A protein surface that mixes acidic side chains, small hydrophobic patches and exposed backbone poses a chemical problem: a binder must cover the greasy parts while finding partners for the polar groups it takes out of water. Here that surface belongs to an endonuclease from Rickettsiaceae, possibly a single domain of it, and the binder is a nanobody. All structures and binding effects, however plausible, are computed rather than measured.

Target sequence: MTFFVSCKFMKQPIVYIVTNKKNGILYTGVTSNLIKRVYQHKNDIIRGFSKKYNCKILVFYEIHETMNSVINREKQIKAGSRDKKIKLIEQTNINWDDLYNEIIL

Starting nanobody: EVQLVESGGGLVQPGGSLRLSCAASGFTFDIYYMSWVRQAPGKGLEWVADIGPSGRRIYYVDSVKGRFTISRDNAKKSLYLQMNSLRAEDTAVYYCARLKIMSPSVENISRRGQGTLVTVSS

Predicted complex (target, then binder):
Amino acid sequence: MTFFVSCKFMKQPIVYIVTNKKNGILYTGVTSNLIKRVYQHKNDIIRGFSKKYNCKILVFYEIHETMNSVINREKQIKAGSRDKKIKLIEQTNINWDDLYNEIIL
Amino acid sequence: EVQLVESGGGLVQPGGSLRLSCAASGFTFDIYYMSWVRQAPGKGLEWVADIGPSGRRIYYVDSVKGRFTISRDNAKKSLYLQMNSLRAEDTAVYYCARLKIMSPSVENISRRGQGTLVTVSS
């Protein structure tokens, strides 16, 4: 009796930013499953602010080892100015490419 | 239990080539940005190259552009650095690193290996 064991044990706390367009509305969130969470954004499953403004393009994410670390980072990012958020995005993603295609392969 | 194990270092003449490998285990390799960083004798840690999870987003430090190629194989949980046209100033211990974000800064390293020594000398 043999079964395939996936890497599902290693859920990683991730803080991410989705937007509706380059230099558009920014939504910051936390998840332990980035691919699923962005899929939910893209399919209007997540209610509230991000759905209201159609924030579906993944432009930034940061992987943490603990929930405490990622929650503190989320608070820091949310408390920051819009310019700080844009700088954070553009340090690694100057063109605001949708990073979803990079993580689904 | 996170492990990154580098190999492929050695002694090579200027103009030569080496291919470094890094075997990863104990984490979900496929979603991490990965990096090569190096430390020359008596110097600080220098970022060399980054590669995103799909292999499509790649950055190099200017001093290695056109000579080094970073790549990854997610099925084998492996990271590679092909180093061509090696110079004496490339002499360093090279480290495989896991990043929390893609950045040309060593401050974003969440894990690194023990390193592999590359010596470029005539």

Numbering is sequential along each chain and follows no antibody scheme. Each mutant is made from the current lead, the best nanobody so far.

What does Y33P do in CDR1? The starting design has no reliably modelled pose, so the tyrosine's partners are unknown. The substitution is predicted to be advantageous, and this mutant becomes the current lead. Proline only grazes target Y61 and I63, so the gain may come from removing bulk or restraining the loop.

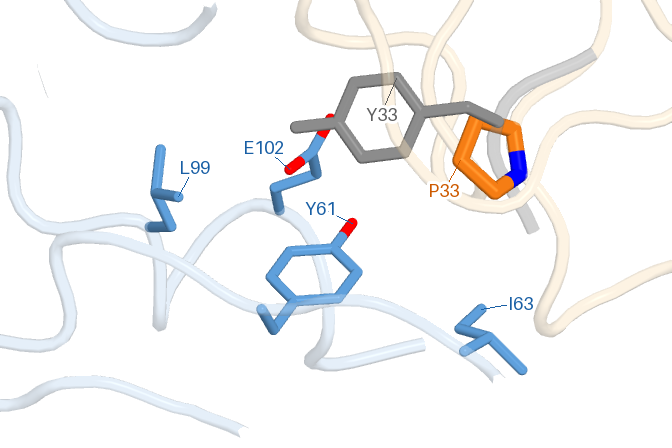
Y33P near target Y61, I63, L99 and E102, with the old side chain gray, the new one orange and target residues blue. Dashes in these pictures mark polar contacts in a single prediction; the discussion ignores those that don't recur across predictions.

How does R111G fare in CDR3? The arginine forms a salt bridge with target E65. The mutant scores below the current lead. Glycine makes no lasting contact, and binder I31 loses its packing on target Q12. Losing the bridge need not be the cause, since glycine may also loosen the loop.

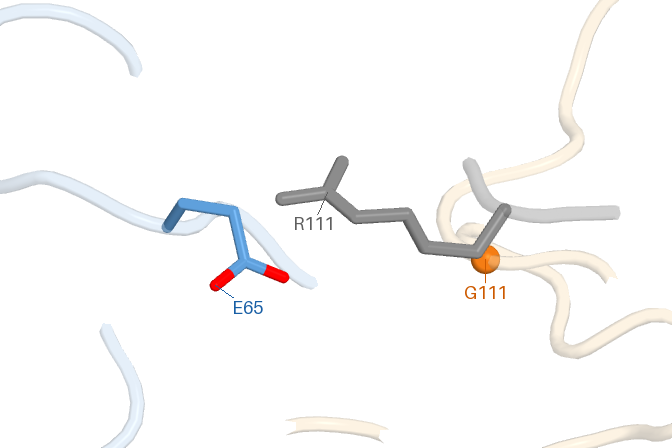
R111G beside target E65.

What happens when R98K and S110Y are combined in CDR3? R98 forms a salt bridge with target E65, which S110 only brushes. The pair is predicted to be very damaging, and no reliable pose remains. Lysine may miss arginine's geometry, or tyrosine may crowd the site, but their effects cannot be separated.

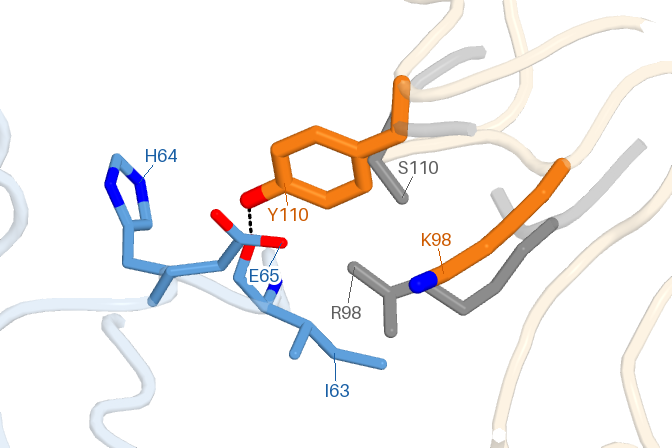
R98K and S110Y near target I63, H64 and E65.

What of D30S in CDR1 with I101T in CDR3? D30 lightly touches target L105, while I101 rests against target F60, E62 and T92. This mutant is strongly favored by the calculation, and both substitutions are carried forward. S30 just reaches target K8. T101 still lies against F60 and E62 and adds a hydrogen bond to the backbone of target Y61. A hydroxyl satisfying that strand is a plausible reason, though this pair alone cannot assign the credit.

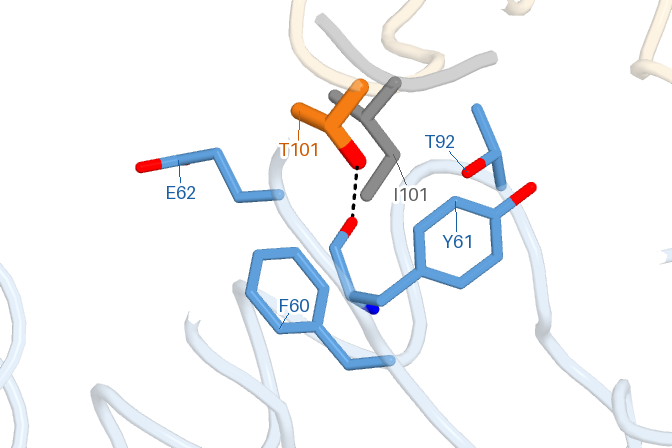
I101T among target F60, Y61, E62 and T92.

How does CDR3 respond to K100H with S110R? K100 makes a backbone-to-backbone hydrogen bond with target I63, and S110 skims target E65. The mutant scores far below the current lead. H100 keeps the backbone bond and contacts target E62, while R110 finds no steady partner despite the nearby acids. These contacts do not explain so large a loss.

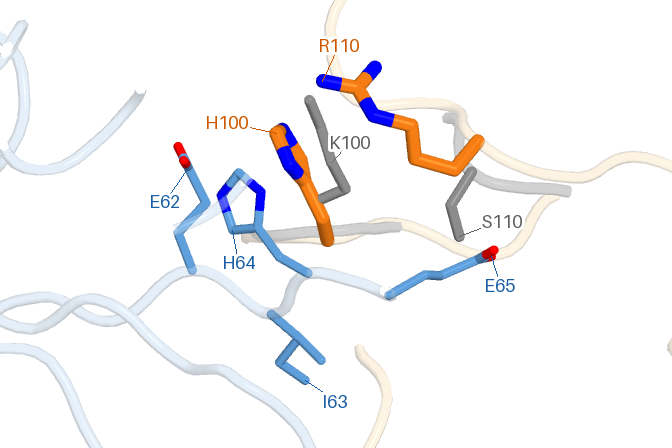
K100H and S110R near target E62, I63, H64 and E65.

What follows from S103Y in CDR3? The serine sits against Q91 in a target helix. The substitution is predicted to diminish binding. Tyrosine covers target Q91 and T92, while binder I31 trades target Q12 for I63. The larger ring may be accommodated at the expense of fit elsewhere.

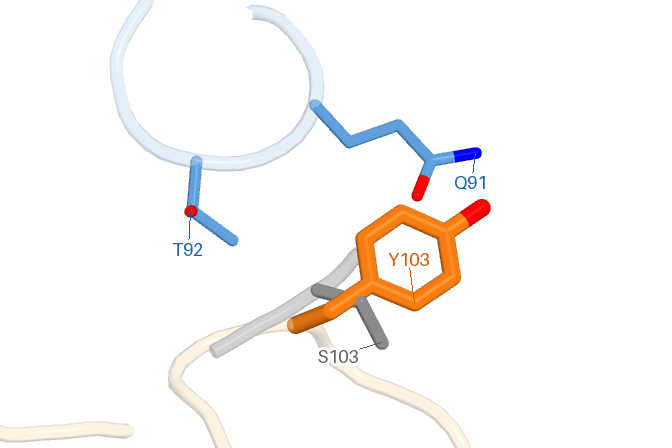
S103Y beside target Q91 and T92.

What is the effect of R57Q in CDR2? The arginine hydrogen-bonds to the backbone and side chain of target T92, lies against L99 and forms a salt bridge with E102. The calculation disfavors this mutant. Q57 has only a backbone hydrogen bond to target E102, and binder S54 gains hydrogen bonds to the same residue. These apparently cannot replace arginine's reach and charge.

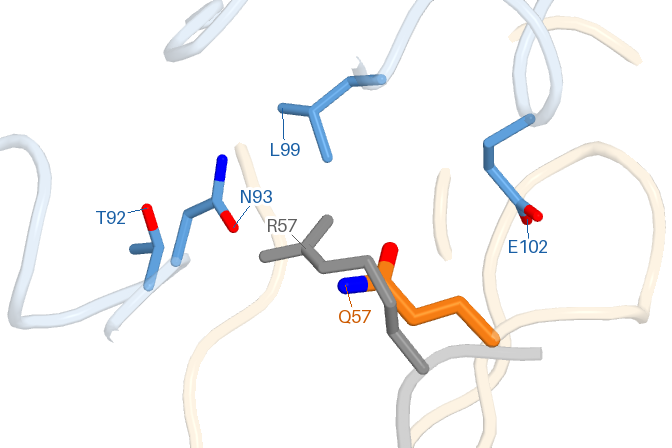
R57Q near target T92, N93, L99 and E102.

Where does Y59F in CDR2, paired with R111N in CDR3, leave the design? Y59 rests on target T92 and hydrogen-bonds to its backbone, while R111 pairs with target E65. The substitutions are predicted to be tolerated, with no clear gain, so the current lead stays. F59 keeps only the packing, and N111 has no persistent contact. Both lost interactions seem dispensable, suggesting that R111G suffers from something particular to glycine.

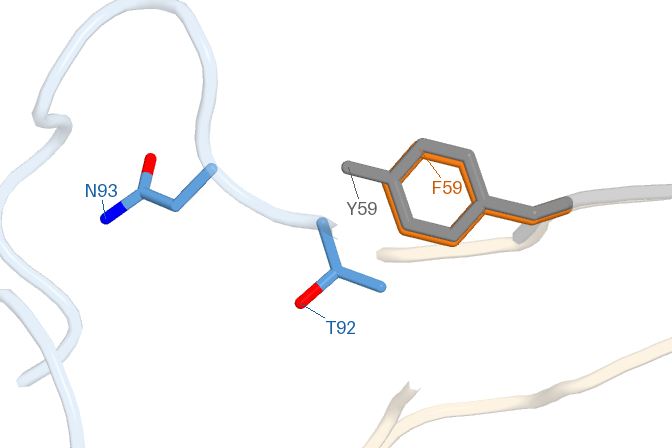
Y59F beside target T92 and N93.

How do R57F in CDR2 and P104S in CDR3 perform together? R57 links target T92, L99 and E102, and P104 leans on target Q91. The combination is predicted to be harmful. F57 merely lies against E102, and S104 has no steady partner. Binder T101 and M102 also lose their packing on target E62 and T92, respectively. Lost polar bonds or a looser CDR3 could each contribute.

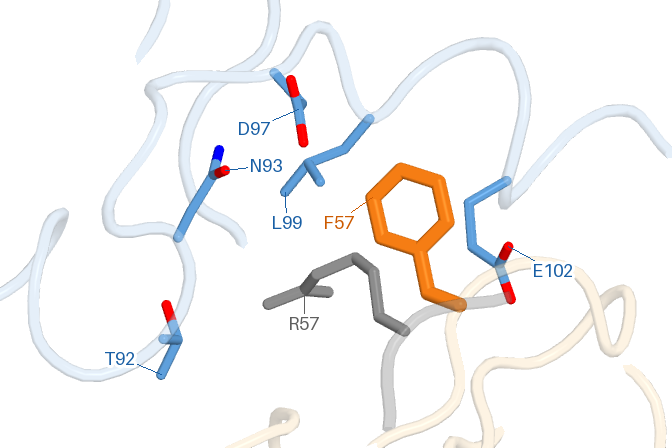
R57F among target T92, N93, D97, L99 and E102.

What if I31M in CDR1 accompanies R57Q? I31 nestles against target K8, F9 and Q12, while R57 holds target T92, L99 and E102. This mutant scores below the current lead. Both new side chains make only glancing contacts, although binder Y32 gains packing on target Q12 and binder S54 hydrogen-bonds to target E102. Since R57Q is disfavored alone, methionine need not be to blame.

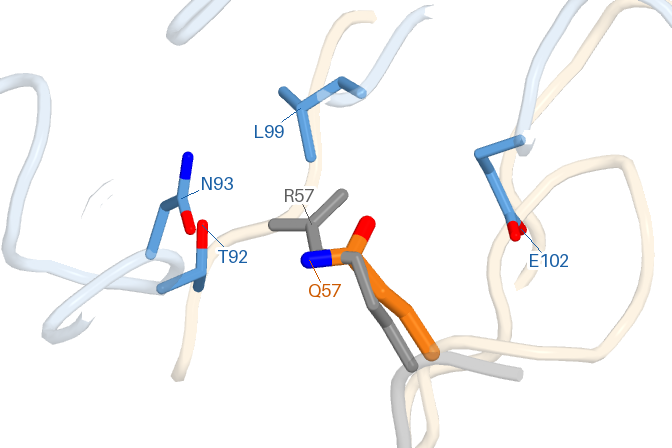
R57Q with target T92, N93, L99 and E102.

What does P53H change in CDR2? The proline sits against target E102. The substitution is predicted to be harmless but no real improvement, and it is not kept. Histidine contacts target F9, E102 and I103 and hydrogen-bonds to the E102 backbone. Binder R56 gains packing on target L105, while binder S54 loses its packing on E102. The gains and losses may cancel.

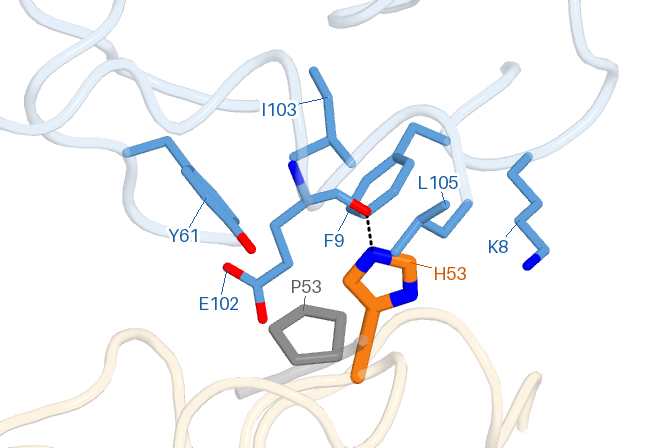
P53H amid target K8, F9, Y61, E102, I103 and L105.

How does S54D, also in CDR2, compare? The serine lies against target E102 and L105. The substitution is predicted to boost binding, and the mutant becomes the current lead. Aspartate keeps both contacts but places its negative charge close to that of E102. This would ordinarily be unfavorable, so the contacts leave the gain unexplained.

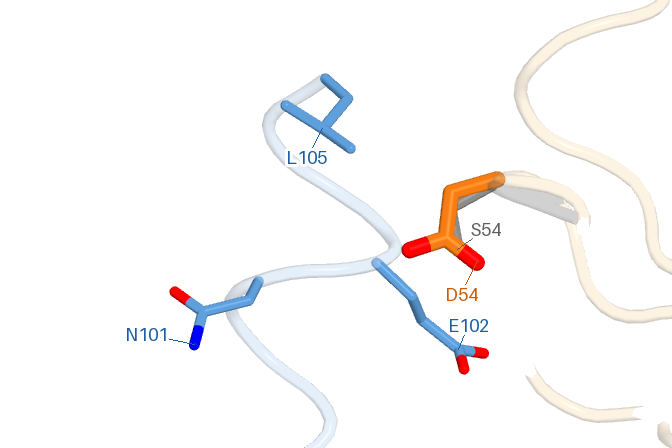
S54D near target N101, E102 and L105.

What comes of Y32I in CDR1 with D54N in CDR2? Y32 rests on target I63, and D54 on target E102 and L105. The calculation strongly disfavors the pair. I32 still meets I63 and N54 still meets E102, but the pose shifts. Binder I31 loses target Q12, and binder R98 loses its salt bridge to target E65. That rearrangement probably matters, though either substitution could cause it.

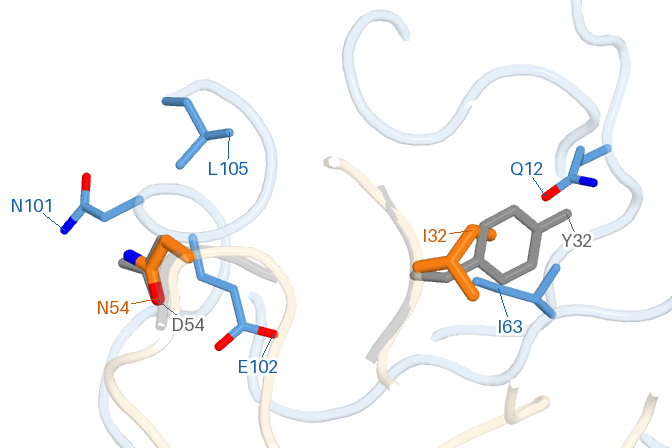
Y32I and D54N with target Q12, I63, N101, E102 and L105.

What does I31V do in CDR1? The isoleucine now packs against target Q12. The mutant scores about level with the current lead, which is retained. The shorter valine only brushes target Q12 and I63, suggesting that close packing here contributes little.

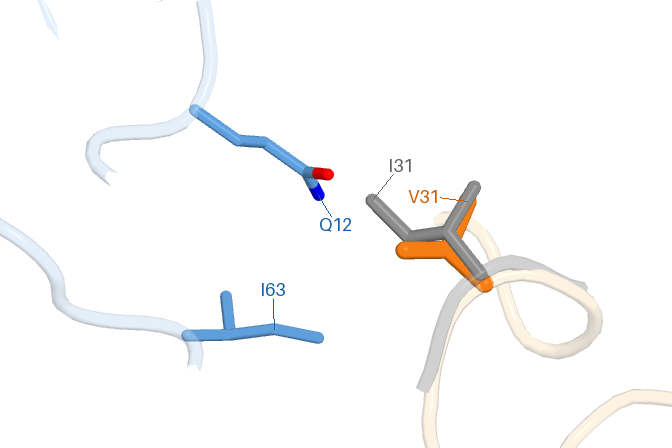
I31V beside target Q12 and I63.

What happens with T101I in CDR3? The threonine contacts target F60 and E62 and hydrogen-bonds to the Y61 backbone. Restoring isoleucine is predicted to be very harmful. It lies against target F60, E62 and T92 but cannot make that bond, and the pose shifts. Binder R57, Y59 and M102 each lose an interaction with T92. This mutant isolates position 101 and supports the inference that its hydroxyl helps align the whole interface.

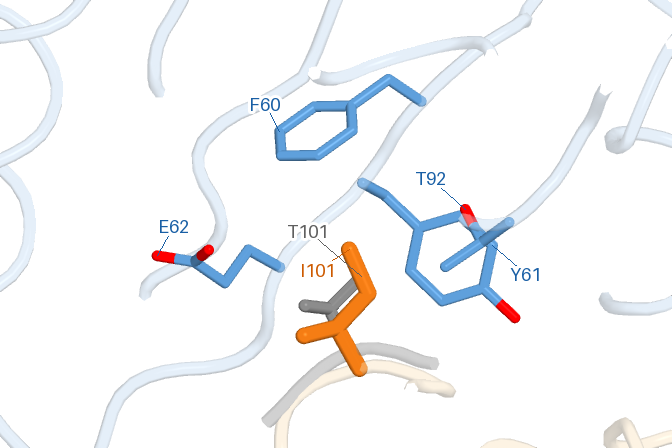
T101I among target F60, Y61, E62 and T92.

How does R57Y fare in CDR2? The arginine bonds to target T92 and E102 and lies along L99. The mutant scores far below the current lead and has no dependable pose. A rigid, neutral ring probably cannot reproduce the network of a long, positively charged side chain.

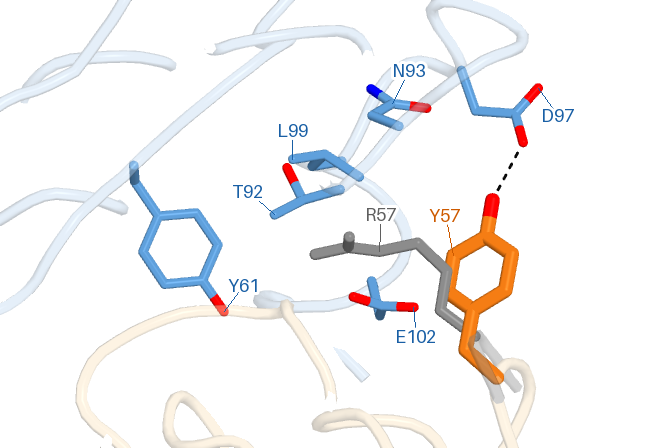
R57Y near target Y61, T92, N93, D97, L99 and E102.

What is the result of Y59L in CDR2? The tyrosine covers target T92 and hydrogen-bonds to its backbone. Leucine is predicted to be tolerated, without displacing the current lead. It keeps the packing but not the bond, and binder M102 loses its backbone hydrogen bond to T92. As with phenylalanine, hydrophobic contact appears sufficient.

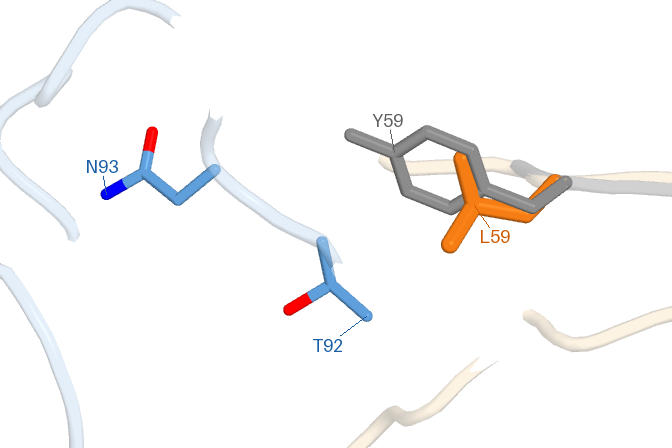
Y59L beside target T92 and N93.

The best design overall carries D30S, Y33P, S54D and I101T. It scores far above the start, and its interface is predicted with confidence.

Final nanobody: EVQLVESGGGLVQPGGSLRLSCAASGFTFSIYPMSWVRQAPGKGLEWVADIGPDGRRIYYVDSVKGRFTISRDNAKKSLYLQMNSLRAEDTAVYYCARLKTMSPSVENISRRGQGTLVTVSS

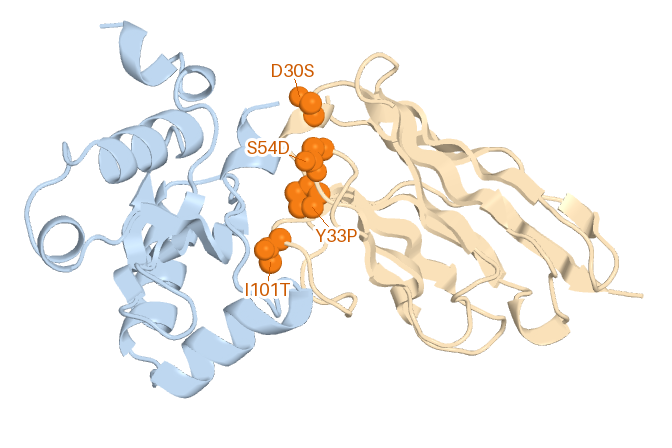
The final complex, with the target pale blue, the binder pale orange and side chains that differ from the start as orange spheres.

Against this target, the predictions most clearly favor two binder residues: threonine at 101, whose hydroxyl reaches the backbone of target Y61, and arginine at 57, which spans target T92, L99 and E102. Around them, binder R98 pairs with target E65, binder Y32 and the K100 backbone hold target I63, and binder M102 and P104 meet target T92 and Q91, although none of these is tested alone. The calculation also prefers proline at binder position 33 and aspartate at 54, for less certain reasons.

There is more latitude at binder position 59, where a sizeable hydrophobic side chain seems enough, and V31, H53 and N111 appear acceptable. The predictions argue against glutamine or aromatic rings at 57, isoleucine at 101, tyrosine at 103 and glycine at 111. Bulky residues at 110 are also suspect, though they appear only alongside other substitutions. Overall, well-placed polar groups and a preserved pose are favored over simply touching more of the target.